Client: The target is a DUF2922 domain-containing protein from Synergistota, possibly just one domain of it: MKTLRMIFNTADDDRWVLSLRYPKDDITAAEVETAMQTIVDNDVFVSGPVSIAGAEIVDRTVTELL

The starting antibody Fv, numbered sequentially along each chain, is: VH: EVQLLQSGAELVRPGALVKLSCKASGFSLELYYMHWVKQRPEQGLEWFGWILPLLPPTIYDPKFQGKASITADTSSNTAYLQLSSLTSEDTAVYYCAGRSIFNPDMQYWGQGTSVTVSS VL: DVLMTQTPLSLPVSLGDQASISCRSSQSLVDDDGDTYLEWYLQKPGQSPKLLIYKVSNPASGVPDRFSGSGSGTDFTLKISRVEAEDLGVYYCFQNLDDPLTFGGGTKLEIK

Modelled complex:
């Protein structure tokens, strides 16, 4: 299962991660950056995200040997 | 006030197409997982799919993929459920529900839209 | 698809009784993050469903403490310690882990 991890800086010198399951297979860095900037621009929380720190796709596969 | 307001009741003929709406107030629909749920009389809840307008794709229950089309219009802050080729089995109440990307445990439900398919 | 099986289908009670509703999933609801994605909803007559419990045992905002959830893996229980008239309706379990997301068949809590 693939998970998109969108990593933000917060005003408190901390990190906030928003994880999205089932990202499309051909998702691009530009699409992710646009979405993350939309999240920053629409932040309504006092301690919410203020800037983009990074993004990653985590793809985990379990192969059962026994 | 945060709310989801659904369109009014529909009385339609078999074979018709109907498009139901779910308008969000007090939050940006783009930042919510918007789900659609069906409830037939005397039956339980059936999940159709969800849309996150922020990032594709729209996810469907495969059973409804040819029956239902879920879309959203961020400029009007409205989600839509379109049902095609209506039969008596589509007679139900249809709910929309939104879950925030910021706090997914926070959710809001629309009041439901009754669809009656009658010849 | 993850099949969600609730028992009983109907649960007649007297006010003040304890009620217990069971839900079993056909697959583990535990995600890679270690959380378990099982929710409970109440639908009162003529109303939309409302979230009671998320992630097995966490009460949603405004839910009275007489509601409690427990379980692990595939077996889950919702308990109401003292049933009140406002608790009557249909209870659904719901898995929020694997698409298509699925509800249990419902349990109607009604006066004996």

Consultant: Every structure and binding outcome here comes from prediction, not measurement.

Client: The first mutant is H:I101P/L:D32E, with H: and L: marking the antibody's heavy and light chains and target residues unprefixed. H:I101, in CDR-H3, rests against L18 and I39, while L:D32, in CDR-L1, only grazes R60. Is this a stronger predicted binder than the starting design?

Consultant: No, weaker, so the starting design remains the template, our best so far. H:P101 keeps L18 but loses I39, and L:E32 has no steady partner. Neighbouring contacts also shift around L20 and R21. Proline may restrict the loop and cover less hydrophobic surface, but the two mutations cannot be judged separately.

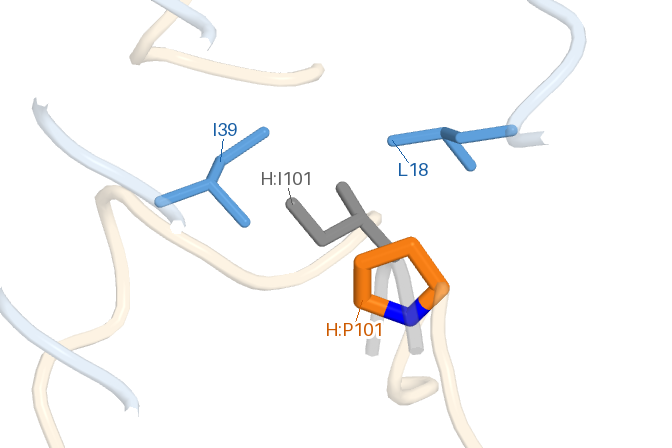
H:I101P beside target L18 and I39, with the old side chain gray, the new one orange and target residues blue. Each close-up shows one of several predicted models, with close polar atoms joined by dashes; some don't hold up in repeat predictions, and the text doesn't count them.

Client: In H:Y33F/L:D31G, the CDR-H1 tyrosine lies against L20, and the CDR-L1 aspartate has no steady contact. Is predicted binding worse than the template's?

Consultant: No, it is about the same, and the template stays. H:F33 touches both L18 and L20, while L:G31 remains unengaged. At R21, a salt bridge from L:D99 appears and a backbone hydrogen bond from L:N96 disappears. The tyrosine hydroxyl seems dispensable in this combination.

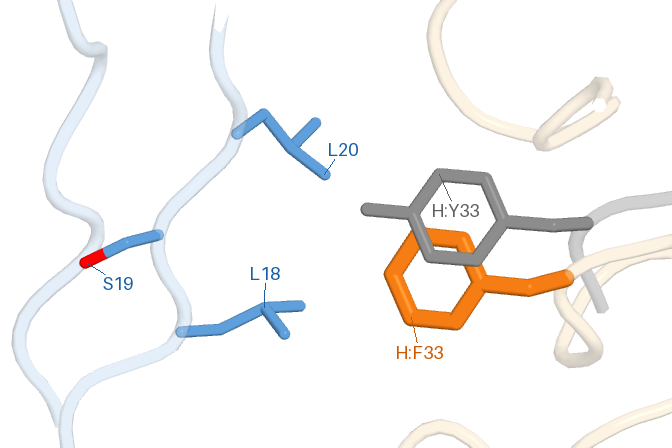
H:Y33F with target L18, S19 and L20.

Client: H:Y33H/L:D99A changes that same tyrosine on L20, plus a CDR-L3 aspartate that leans on Y22. Is this likely to hurt the interaction?

Consultant: No, it is predicted to help, and this mutant becomes the template. L:A99 still touches Y22 and adds a backbone hydrogen bond to it. H:W50 also reaches Y22, although H:H33 only brushes L20 and H:L55 loses that residue. A small, uncharged side chain may let the loop settle around Y22, but either mutation could be responsible.

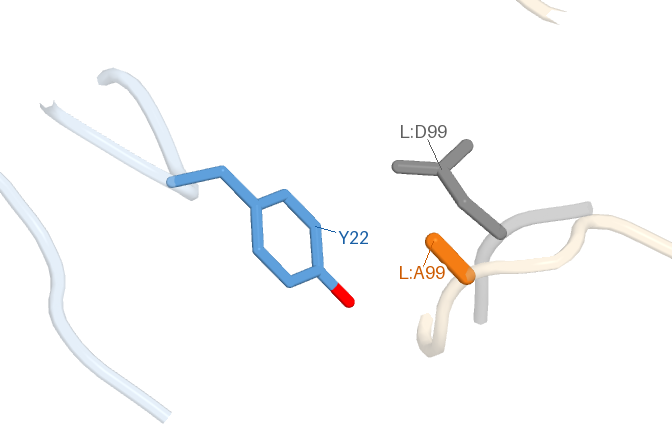
L:D99A with target Y22.

Client: H:L54Q replaces a CDR-H2 leucine nestled against A35, T38 and I39. True or false: the mutant is no longer predicted to bind as well as the template.

Consultant: True, it is predicted to bind far less well, and we keep the leucine. The mutant cannot be placed reliably on the target. Those three residues form a largely nonpolar helix face, where glutamine's amide would probably give up water without finding good hydrogen-bond partners.

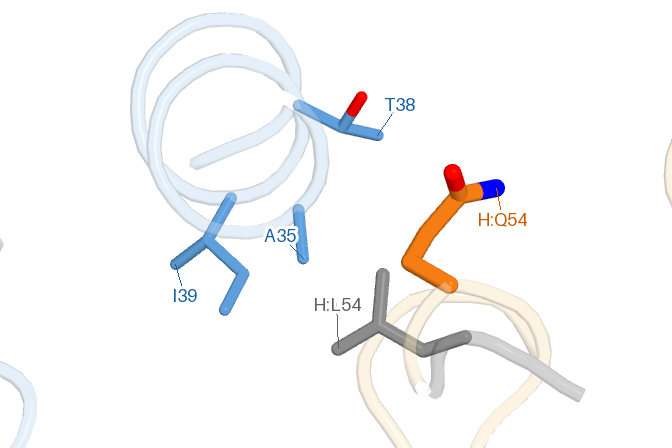
H:L54Q with target A35, T38 and I39.

Client: In the current template, L:D32 lies against R60 and forms a salt bridge with it. Does L:D32S improve the predicted affinity?

Consultant: No, it holds steady, so the template is unchanged. Serine keeps touching R60 without the charge pairing. That salt bridge apparently adds little, as is common when water competes for both charges.

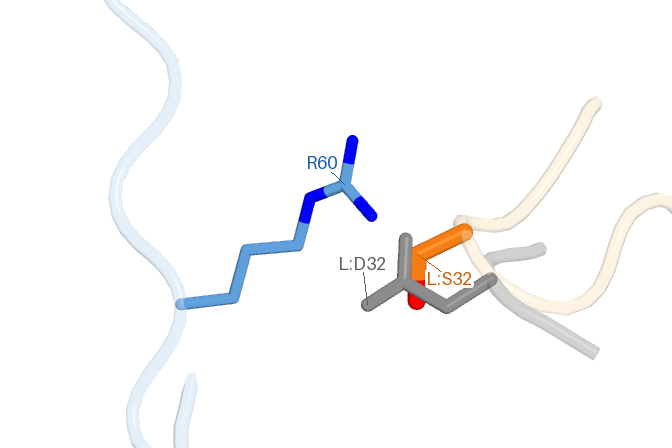
L:D32S with target R60.

Client: L:N96, in CDR-L3, makes a backbone hydrogen bond to R21. Is L:N96T a stronger predicted binder than the template?

Consultant: No, equivalent, and it is not carried forward. Threonine makes the same bond. Since that bond uses the main chain, the choice between these side chains probably matters little.

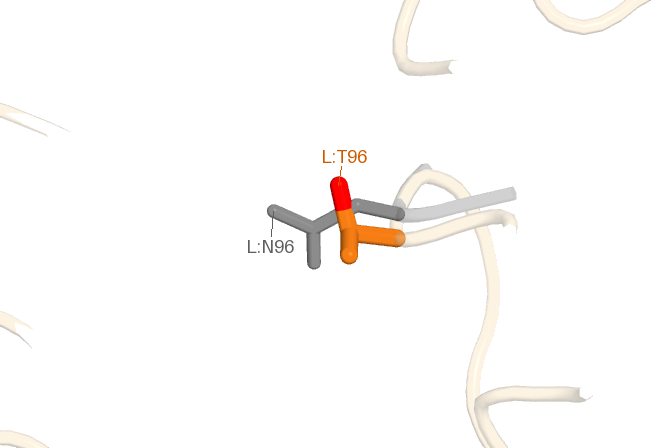
L:N96T, with no target residue near enough to be drawn.

Client: L:D31 now forms a salt bridge with R21. Is predicted binding worse after L:D31E?

Consultant: No, it is about the same, and the aspartate stays. Glutamate keeps the charge but makes only glancing contact with M1 and R21. Together with the earlier mutant carrying glycine here, this suggests that the interface depends little on this side chain.

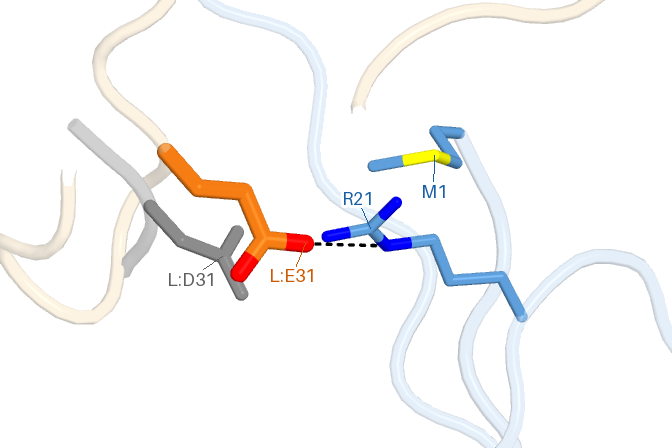
L:D31E with target M1 and R21.

Client: H:L55, in CDR-H2, sits against I27. Is H:L55G likely to hurt the interaction?

Consultant: Yes, the prediction is far worse, so the template stands. No dependable binding pose emerges. Glycine removes the hydrophobic side chain and loosens the backbone, and either effect could unseat the loop.

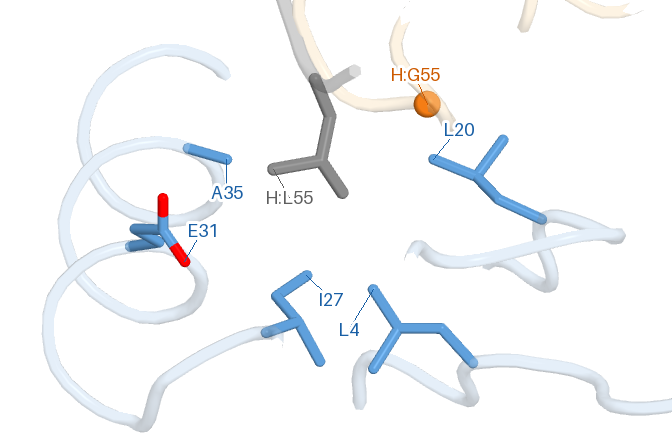
H:L55G laid onto the earlier design's pose, with target L4, L20, I27, E31 and A35.

Client: H:L55R puts arginine in place of that same leucine on I27. True or false: predicted binding falls below the template's.

Consultant: True, it falls far below, and the leucine stays. Again the complex has no trustworthy arrangement. Arginine supplies bulk but brings a charge into mostly nonpolar surroundings. Taken with glycine, it suggests that this site needs a hydrophobic side chain of suitable size.

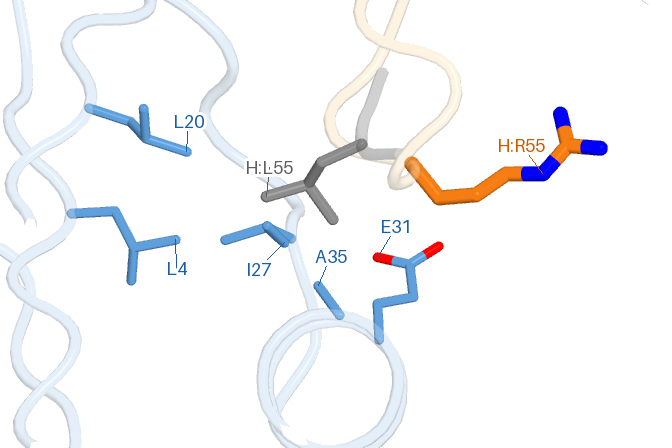
H:L55R with target L4, L20, I27, E31 and A35.

Client: H:L55G/H:P57G changes both the leucine on I27 and a CDR-H2 proline resting against P23 and K24. Does the pair improve predicted affinity?

Consultant: No, it drops sharply, and we keep the template. H:G55 merely skims K24 and I27, and H:G57 skims K24. Two glycines probably leave the loop too flexible, with little surface to offer. H:L55G alone already causes a large predicted loss, so this says little about position 57.

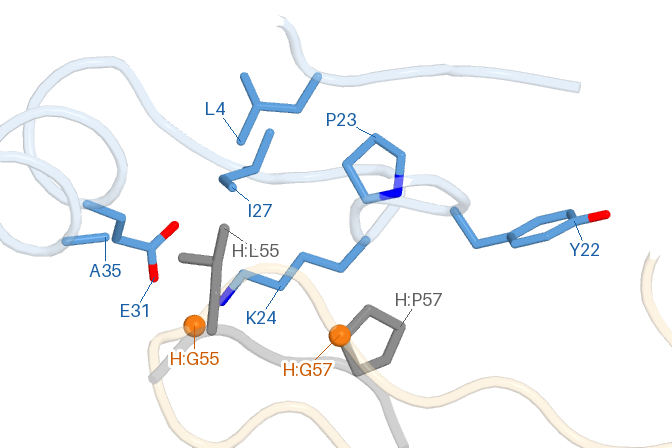
H:L55G/H:P57G with target L4, Y22, P23, K24, I27, E31 and A35.

Client: H:L52, earlier in CDR-H2, contacts L20. Is H:L52M a stronger predicted binder than the template?

Consultant: No, weaker, so it is set aside. Methionine finds no steady target contact, although H:L55 picks up M6. Both side chains are hydrophobic, so shape may be the issue: branched leucine could support the loop better than a longer, more flexible methionine.

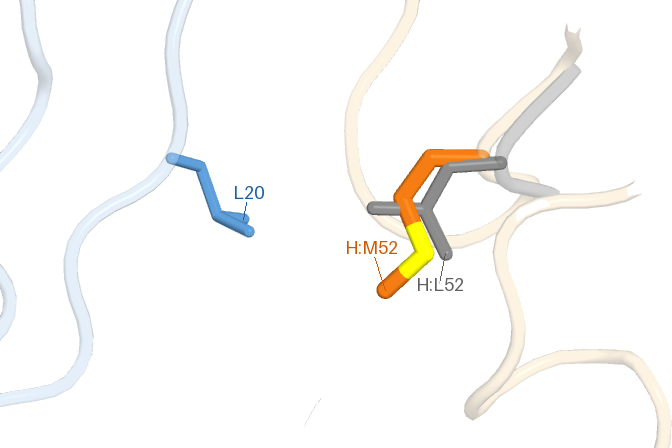
H:L52M with target L20.

Client: H:P57N changes only the proline against P23 and K24. Is predicted binding worse than the template's?

Consultant: No, it is better, and this becomes the template. Asparagine stays against K24 and hydrogen-bonds to the backbone of Y22, which proline's side chain cannot do. That bond plausibly anchors CDR-H2 to the target loop.

Elsewhere, H:L55 gains L4, H:F102 gains L18 and L:Y37 gains R21, while L:L97 loses a backbone hydrogen bond to R21. H:L52 also leaves L20, so losing that contact is unlikely to be the whole explanation for the methionine result.

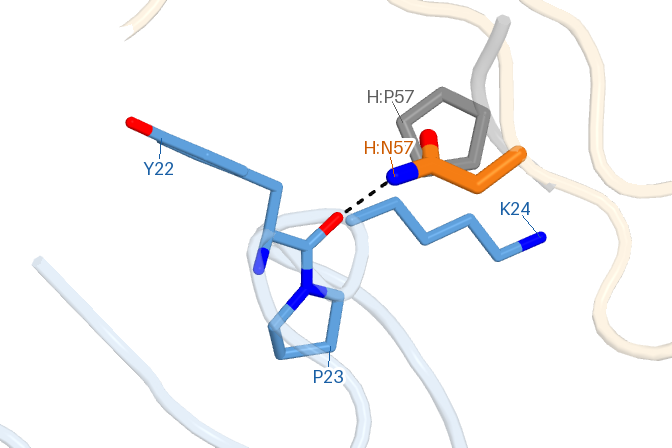
H:P57N with target Y22, P23 and K24.

Client: L:Y37, in CDR-L1, now lies along R21. Is L:Y37W likely to hurt the interaction?

Consultant: No, the predicted interaction stays about the same, and we keep tyrosine. Tryptophan also lies against R21. Either aromatic ring can offer arginine a flat surface, and the larger one seems to add nothing.

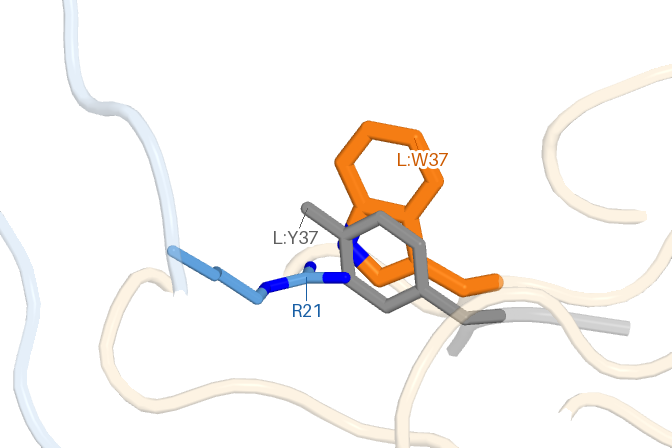
L:Y37W with target R21.

Client: H:N103, in CDR-H3, has no steady target contact. True or false: with H:N103D, predicted binding is no longer as good as the template's.

Consultant: False; it is predicted to bind just as well, and the template stays. Aspartate finds no steady partner either, which probably explains why the added charge matters little. L:L97 loses a backbone hydrogen bond to Y22 without apparent cost.

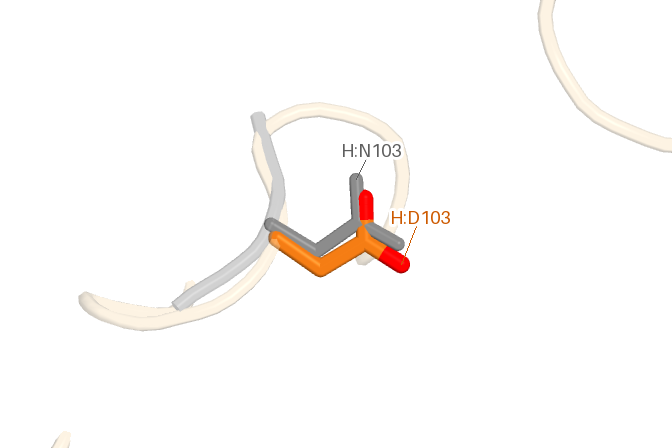
H:N103D, with no target residue near enough to be drawn.

Client: H:P56, in CDR-H2, has only a light contact with K24. Does H:P56D improve the predicted affinity?

Consultant: Yes, it improves, and the mutant becomes the template. Aspartate also only grazes K24, with no salt bridge, so its own contacts do not explain the gain. Next door, H:L55 forms a backbone hydrogen bond to K24 and trades L4 for I27 and A35, while H:I101 loses I39. Removing proline may let CDR-H2 seat better, and a negative charge near the lysine might help.

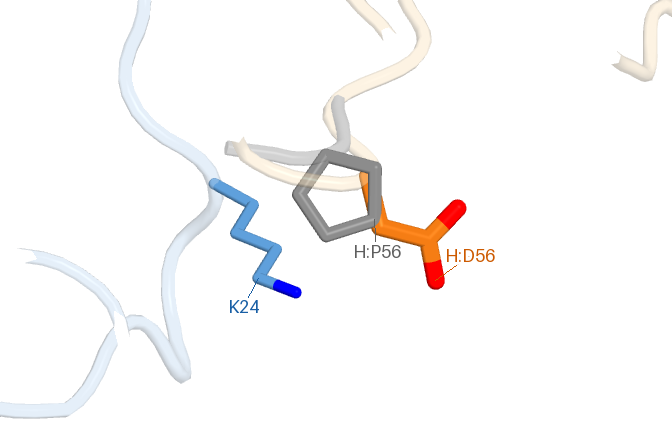
H:P56D with target K24.

Client: L:Y37W/L:N96T changes two residues facing R21. The tyrosine now both touches and hydrogen-bonds to it, and the asparagine binds it through a backbone hydrogen bond. Is this a stronger predicted binder than the template?

Consultant: No, equivalent, so neither mutation is kept. L:T96 preserves the backbone bond, while L:W37 loses the hydrogen bond and makes only faint contact. As with each mutation alone, the region around R21 appears tolerant.

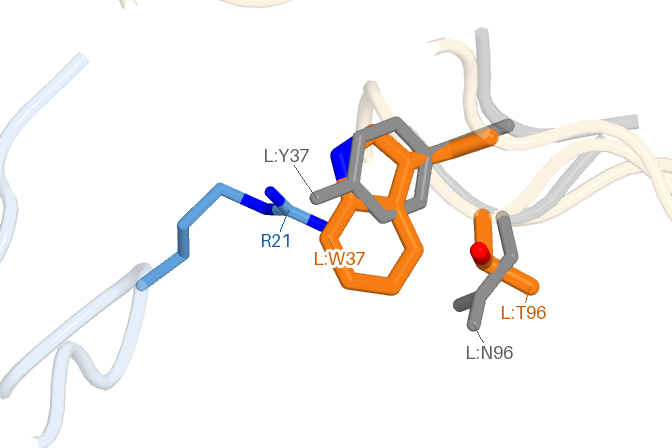
L:Y37W/L:N96T with target R21.

Client: Which design is best overall?

Consultant: The one carrying H:Y33H/H:P56D/H:P57N/L:D99A, which has a confidently modelled interface and is predicted to bind far better than the start: VH: EVQLLQSGAELVRPGALVKLSCKASGFSLELYHMHWVKQRPEQGLEWFGWILPLLDNTIYDPKFQGKASITADTSSNTAYLQLSSLTSEDTAVYYCAGRSIFNPDMQYWGQGTSVTVSS VL: DVLMTQTPLSLPVSLGDQASISCRSSQSLVDDDGDTYLEWYLQKPGQSPKLLIYKVSNPASGVPDRFSGSGSGTDFTLKISRVEAEDLGVYYCFQNLDAPLTFGGGTKLEIK

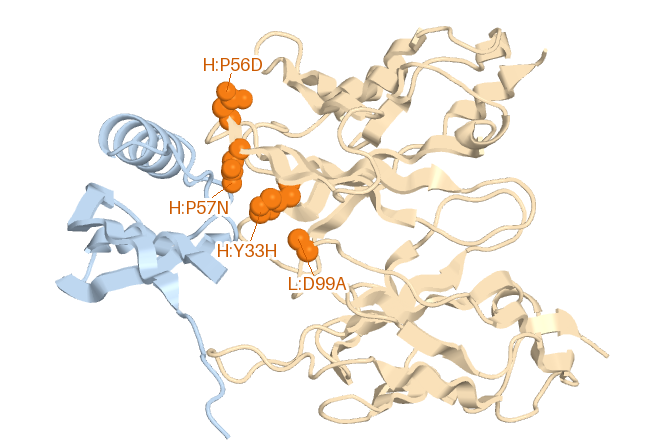
The whole final complex, with the target pale blue, the binder pale orange and side chains that differ from the start as orange spheres.

Client: What does this target want from a binder?

Consultant: The predictions favor hydrophobic side chains against its helix and neighbouring strands. The clearest requirements are leucines at H:54, against A35, T38 and I39, and at H:55, against I27 and A35. H:I101 covers L18 and L20, and H:F102 covers W16, L18, I39 and V46, although neither is tested by a single mutation.

Along the loop from Y22 to K24, they favor hydrogen bonds involving backbone atoms, with aspartate at H:56 and asparagine at H:57 in place of prolines. H:N57 bonds to the backbone of Y22 and K24, while H:W50, H:I59 and L:A99 surround Y22. Alanine at L:99 is supported only together with histidine at H:33.

The light chain's contacts with R21 and R60 tolerate the substitutions made on their own, and their salt bridges appear to add little. The changes to avoid, according to the predictions, are glutamine at H:54, glycine or arginine at H:55, methionine at H:52, and the combination H:I101P/L:D32E.